Side-chain swaps in a nanobody against an MmcQ/YjbR family protein

The target was an MmcQ/YjbR family DNA-binding protein from Pseudomonadota.

Target sequence: MVAASKGITPHQVEALCGHWPGVTRDIKWGAELVFSVGSKMFVVMPVDGGRIAFKVEDDRFLELTDQPGIIASPYLARARWVSVVEPQRFTAKELSEHIRTAYGLVRARLTKKLQAELGEWPLPKEKHE

Starting nanobody, numbered sequentially along the chain: QVQLAESGGGLVQAGGSLRLSCAASGRTLNELAVGWFRQAPGKERDFVAGIFGLFGSTYYADSVKGRFTITRDNYKNTLYLQMDSLKPEDTAVYYCKGAFFDMDSDTLEEVWGQGTLVTVSS

Backbone model:
Amino acid sequence: MVAASKGITPHQVEALCGHWPGVTRDIKWGAELVFSVGSKMFVVMPVDGGRIAFKVEDDRFLELTDQPGIIASPYLARARWVSVVEPQRFTAKELSEHIRTAYGLVRARLTKKLQAELGEWPLPKEKHE
Amino acid sequence: QVQLAESGGGLVQAGGSLRLSCAASGRTLNELAVGWFRQAPGKERDFVAGIFGLFGSTYYADSVKGRFTITRDNYKNTLYLQMDSLKPEDTAVYYCKGAFFDMDSDTLEEVWGQGTLVTVSS
């Protein structure tokens, strides 16, 4: 078995979420990679990698911020964002699952019209082979 | 409602130094992101330096690394840009920018200052 990788790179985040319905990518302030859906951000990380921040469920916020290496995001705690400040404590798979959840949470806050325009989420499994 | 006011621009000889200040009113500068951009004549507005509070990170454009230093004094609610070893290509209008998060909309609200002119003569 291939050993689980630790942390997640900007390239991996792009590959993970860049094609999800309605996702836009931006580099803010010359240094911060931001992915958004419907103009609302769901994941942010430095372009040089390492740390990463994303929206989490209300009922998981305290659990997650109690873990070593995860803190309530500065300025975003009321919006239930967490910052992974020690990403090497987590696998890329775990972080990818958090990013997927963040997208779903933010997408669900968009208008019903926009959600319908984006199509299904989670994406249906590929039908042809 | 948030206002940013830059000061400290002027004329300086190549190799000289200037310190720009950006005073904030209406909100505190301990927002999600604060930084400096510049616009040379006939050019687009380019990023210079920033503090992104989400990770506590400070960033610099490659063209200013080692010469410019950004600092923030939260007590005085003021952002600074120390510019050393100035070159004629640093001539530009320098703008302060701030961003704060609107938790109801999950969006950033961005505010620009009016700018301060820096001219570096050769």

Every structure and every shift in binding described here came from computation, not experiment.

1. The first candidate combined G53E in CDR2 with D104S in CDR3 and scored level with the starting nanobody, which remained the template, the best design so far and the basis for the next swaps. The glutamate lay against target Y75, while the serine gave up a marginal contact with target R109. Binder L54 and D106 lost their packing against target L76 and K40, respectively, so gains and losses may have cancelled.

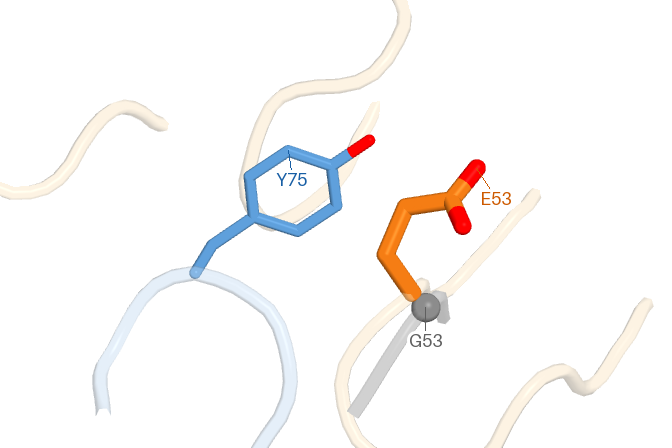
G53E beside target Y75, with the old side chain in gray, the new one in orange and the target in blue. Here and below, any dashes link polar atoms that lie close in one sampled model; the text follows the consensus of the predictions, so the two can differ.

2. Swapping G35Y in CDR1 and Y59F in CDR2 made predicted affinity fall steeply. The candidate could not be placed reliably on the target, so any explanation rests on the template. There, binder G35 sat at the edge of target W29, where a tyrosine might not fit, and binder Y59 made a hydrogen bond to target E32 that a phenylalanine side chain cannot form.

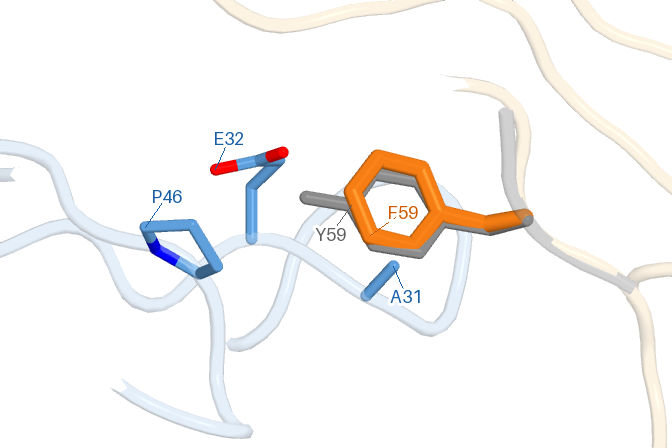
Y59F, laid onto the template's pose, with target A31, E32 and P46.

3. D106E, in CDR3, left the score essentially unchanged. The longer acid kept the salt bridge to target R109 and reached target K55 for another, but no longer rested against target K40. Either acid appeared to suit this basic patch, and the template kept its aspartate.

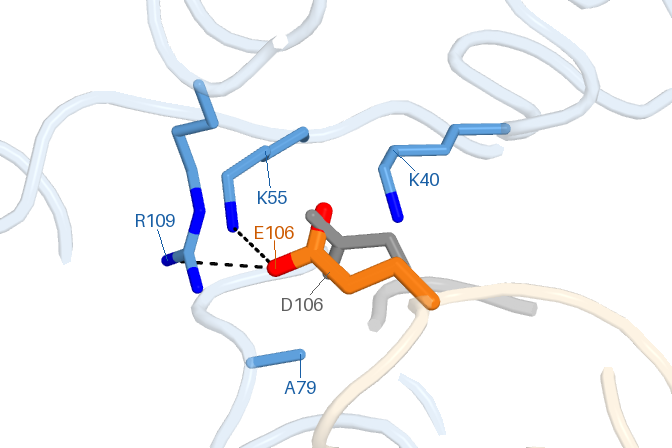
D106E among target K40, K55, A79 and R109.

4. The CDR1 pair L32W and G35V was computed to be unfavorable. Where the leucine had leaned on target L76, the tryptophan also spread over W29, M41 and V44, and the valine met target W29 as well. In CDR2, binder F52 lost target V44, and binder L54 exchanged packing against target A53 for a backbone hydrogen bond to S83. The added bulk may have displaced neighbors that already fitted well.

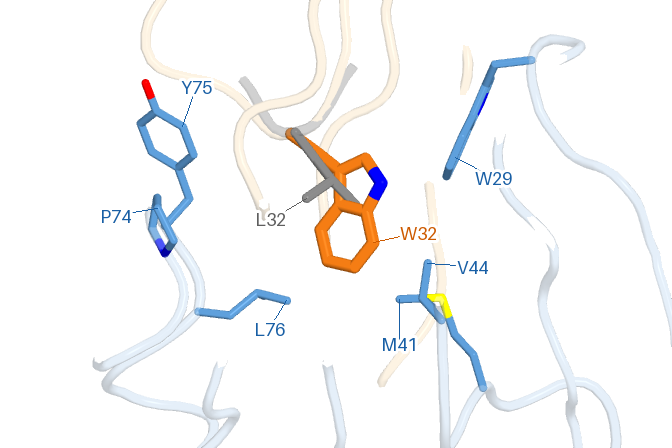
L32W with target W29, M41, V44 and the P74 to L76 loop.

5. With G98P and A99F in CDR3, the candidate scored below the template. The phenylalanine extended the alanine's contact with target W29 to K28, but binder K97 came away from that tryptophan. Position 98 made no lasting target contact as either residue. Crowding by the ring or backbone strain from the proline could have been responsible.

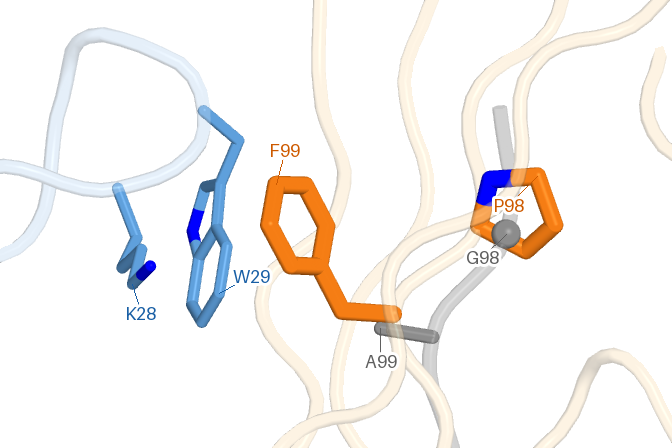
G98P and A99F near target K28 and W29.

6. D104E alone was computed to be neutral and was not kept. The aspartate had only grazed target R109, whereas the glutamate formed a hydrogen bond to it through its own backbone. The side chain at this position seemed to matter little.

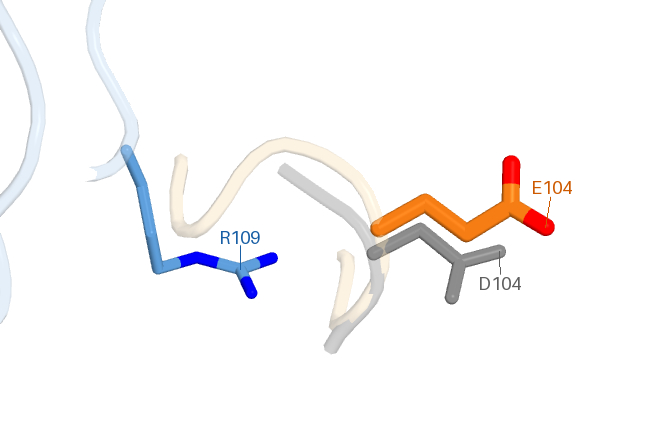
D104E next to target R109.

7. When G53R in CDR2 was paired with M103F in CDR3, predicted affinity rose, and this candidate became the template. The arginine lay along target Y75 and hydrogen-bonded to it, where glycine had hardly made contact, and binder N30 gained a hydrogen bond to that tyrosine's backbone. The phenylalanine took over the methionine's place against the helical target residues R78 and A79, perhaps offering a broader, less flexible surface. Neither swap was tested alone, so the credit could not be divided.

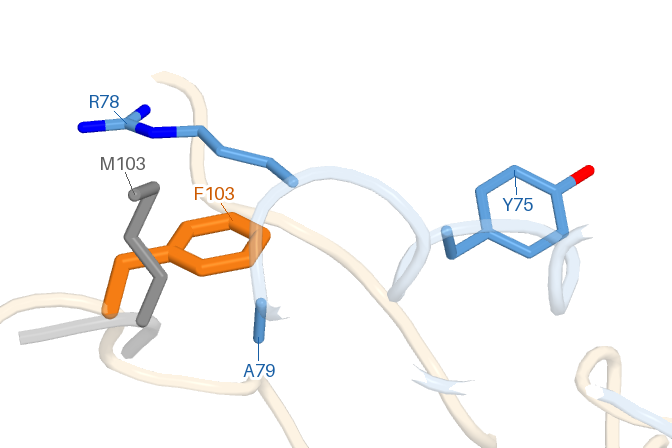
M103F with target Y75, R78 and A79.

8. F101N with F103L, both in CDR3, was predicted to destabilize the complex severely. Binder F101 had covered a hydrophobic patch formed by target M41, L76 and A79; the asparagine met Y75 and L76 instead. The leucine held target R78 but lost A79, and binder N30 let go of target Y75. A new salt bridge from binder D106 to target K55 apparently could not make up for the lost aromatic packing.

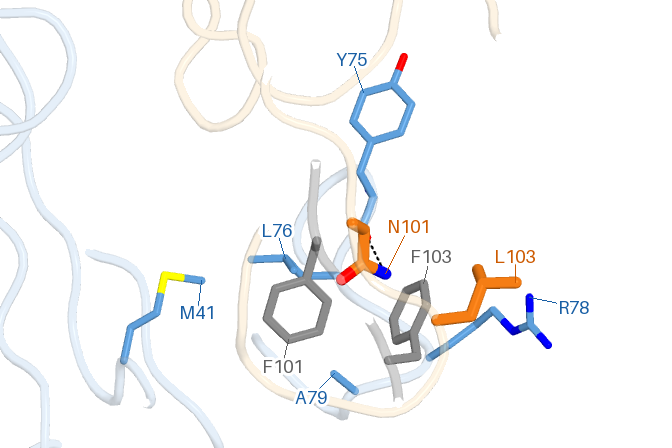
F101N and F103L with target M41, Y75, L76, R78 and A79.

9. S105T, in CDR3, scored about the same as the template, which stayed as it was. The hydrogen bond to target K40 came from this residue's backbone and survived, which probably explains the tolerance, although neighboring binder D106 no longer rested against that lysine.

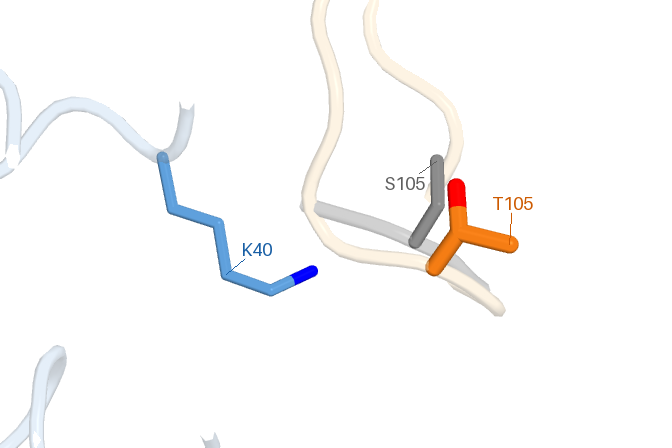
S105T beside target K40.

10. The candidate carrying N30R in CDR1 and F52M in CDR2 was far inferior by the score. The arginine stayed against target Y75, though the hydrogen bond now used the binder's backbone rather than the target's. Binder F52 had spanned target W29, E32 and V44, and methionine retained only E32. Loss of the ring's hydrophobic contacts seemed the likelier cause, but the arginine could have contributed.

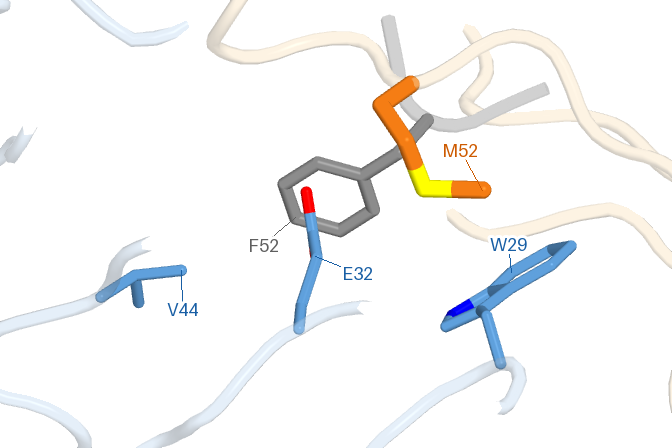
F52M with target W29, E32 and V44.

11. L32S together with F52E was computed to be strongly unfavorable. The serine lost the leucine's hold on target L76, and the glutamate replaced an aromatic ring with a negative charge close to target E32. Binder R53 left target Y75 to form a salt bridge with E32, while binder E31 moved against the tyrosine. Charge repulsion and lost hydrophobic contact plausibly outweighed these rearrangements.

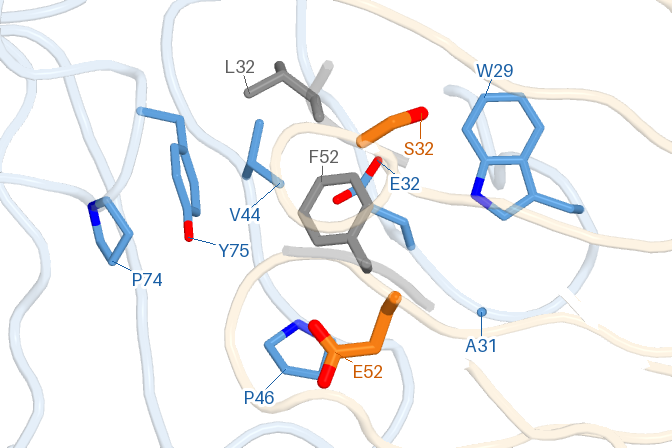
L32S and F52E with target residues including W29, E32, V44 and Y75.

12. The adjacent CDR2 swaps R53F and L54V scored below the template. Phenylalanine still lay against target Y75 but could not supply the arginine's hydrogen bond, and binder N30 lost that tyrosine too. The leucine had nestled among target V44, A53 and L76, whereas the shorter valine only skimmed the surface. Either loss could account for the drop.

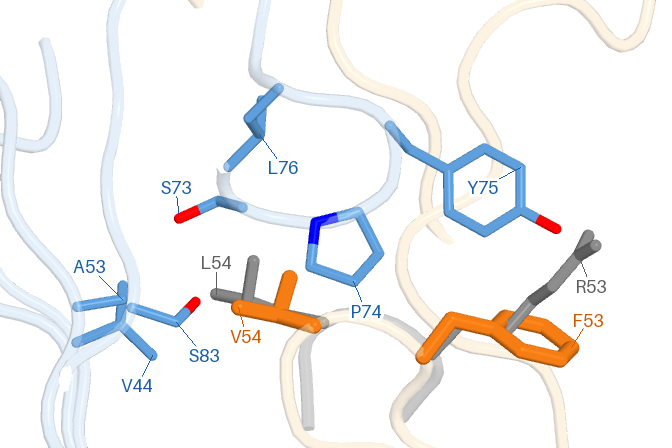
R53F and L54V with target V44, A53, S83 and the S73 to L76 loop.

13. On swapping L108Q in CDR3, predicted affinity fell sharply. The residue's own contacts did not explain this: the leucine had no persistent target partner, and the glutamine merely brushed target K28, W29, M41 and Y75. Elsewhere, despite some gains in CDR2, binder N30 and L32 lost target Y75 and L76, respectively. The leucine may have supported the binding loops through hydrophobic packing within the nanobody.

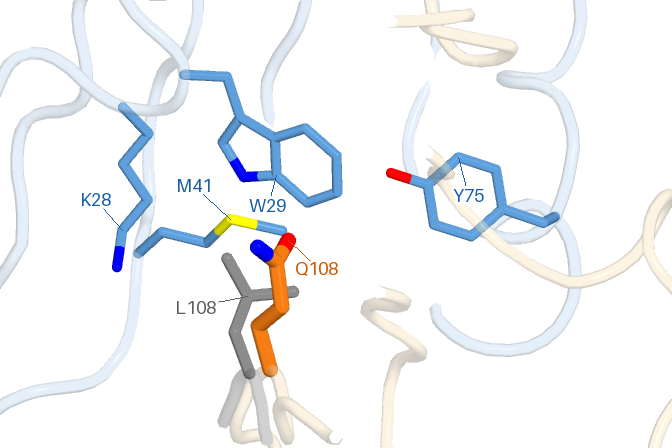
L108Q with target K28, W29, M41 and Y75.

14. F55Y in CDR2 with A99L in CDR3 was predicted to destabilize the complex. The tyrosine kept the backbone hydrogen bond to target R51 and added a hydrogen bond to E32, but lost the phenylalanine's packing against target V44, M45 and I52. Its hydroxyl may have drawn the ring out of a largely nonpolar seat. The leucine pressed against target W29, so crowding there was also possible, as with A99F.

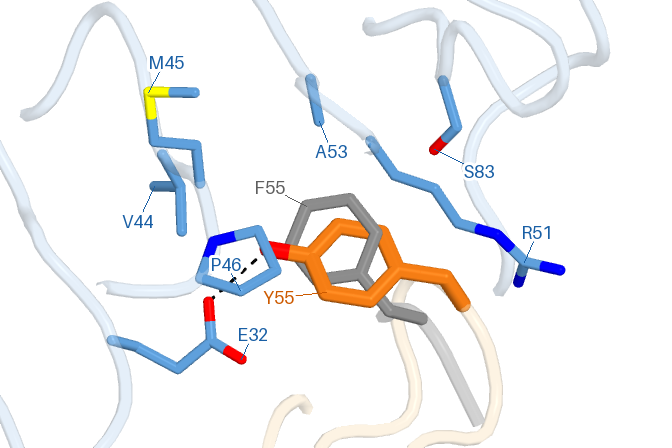
F55Y with target residues including E32, V44, M45, P46 and R51.

15. L29D, in CDR1, was superior by the score and became the new template. The leucine had made no lasting target contact and the aspartate only grazed target Y75, so the benefit was probably indirect. Binder D104 gained a backbone hydrogen bond to target R109, binder D106 paired its backbone with that of target M41, and binder F52 traded target V44 for A31, while binder N30 released target Y75. The loops may have settled in a way that seated CDR3 better.

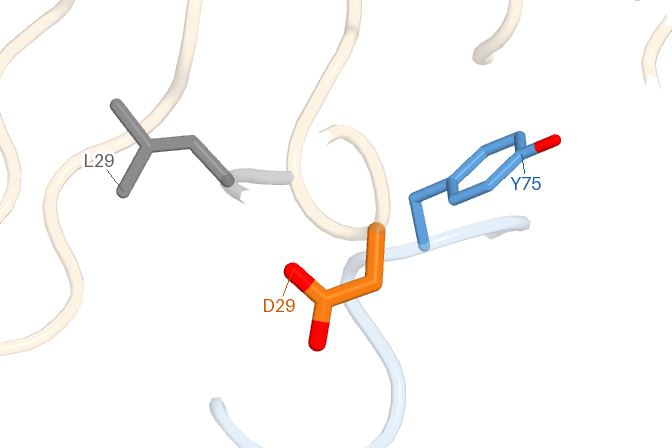
L29D near target Y75, with the previous binder laid onto the new pose.

16. Combining V34M in CDR1 with S105T left predicted affinity about where it was, and neither swap was carried forward. Binder residue 34 stayed at the fringe of target W29, and the threonine again preserved the backbone hydrogen bond to target K40, consistent with an undisturbed interface.

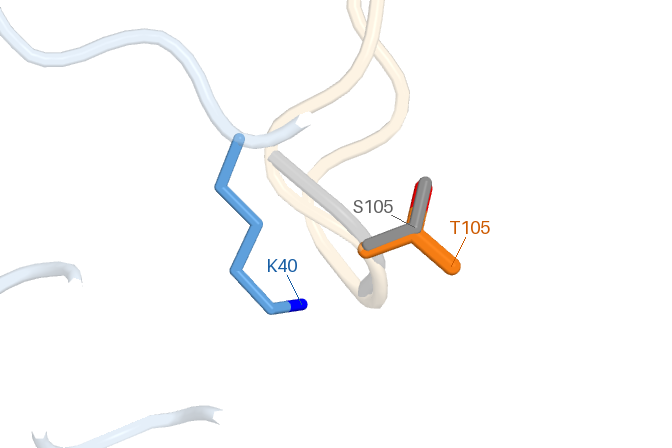
S105T and target K40.

17. F101W, in CDR3, scored below the template. The tryptophan kept target M41 and L76 and added A79, but binder D104 and D106 lost their backbone hydrogen bonds to target R109 and M41, and D106 slipped off target K40. The larger ring may have lifted the adjoining loop, at a cost that extra packing around target W29 and G30 did not repay.

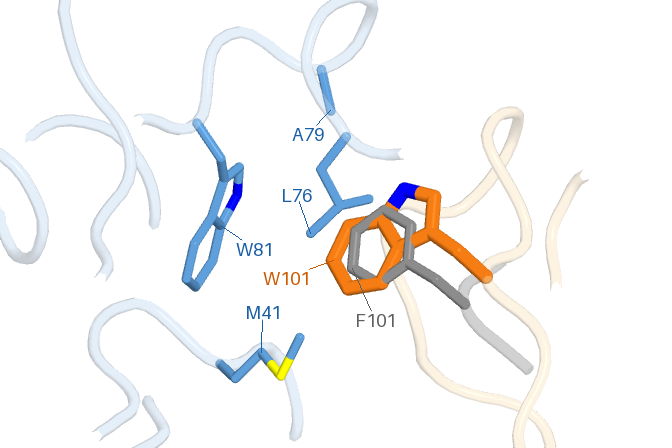
F101W with target M41, L76, A79 and W81.

The best design overall was candidate 15, which carried L29D, G53R and M103F. It scored far above the starting nanobody, and its interface was predicted with confidence.

Final sequence: QVQLAESGGGLVQAGGSLRLSCAASGRTDNELAVGWFRQAPGKERDFVAGIFRLFGSTYYADSVKGRFTITRDNYKNTLYLQMDSLKPEDTAVYYCKGAFFDFDSDTLEEVWGQGTLVTVSS

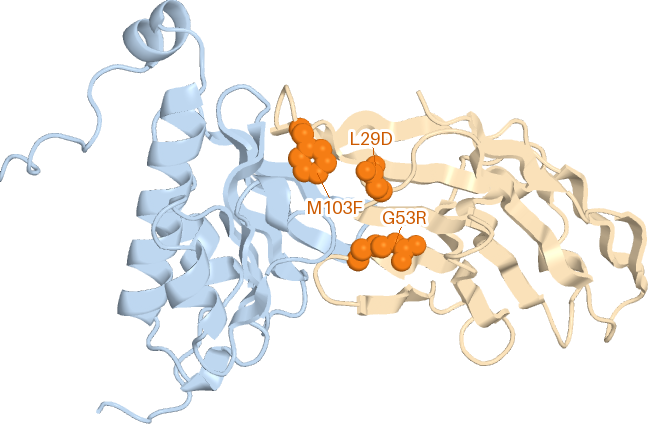
The final complex, with the target in pale blue, the binder in pale orange and the side chains changed by L29D, G53R and M103F as orange spheres.

Against this target, the predictions favored hydrophobic side chains of closely matched size. In CDR2, that meant phenylalanine at 52 against target W29 and E32, leucine at 54 against V44 and L76, and phenylalanine at 55 across V44 to P46 and R51 to A53. In CDR3, phenylalanines at 101 and 103 covered target M41, L76, R78 and A79. Binder L32 also met target L76, while binder A33, F37, F47 and K97 surrounded target W29. Leucine was strongly preferred to glutamine at binder position 108, and in the final model it lay against target K28 and M41.

Around this core, the favored design used R53 and Y59 for hydrogen bonds to target Y75 and E32, an acid at 106 for target R109, and aspartate rather than leucine at 29. The binder's backbone from 104 to 106 engaged target R109, K40 and M41, and conservative swaps there made little difference. The predictions disfavored enlarging binder residue 101 and, on the weaker evidence of paired swaps, adding bulk at 35 or 99 near target W29, resizing 32, shortening 54, making 55 or 101 more polar, or removing the ring at 52, including for an acid beside target E32. Added contacts alone were a poor guide to predicted affinity, since they often came at the expense of those made by neighboring residues.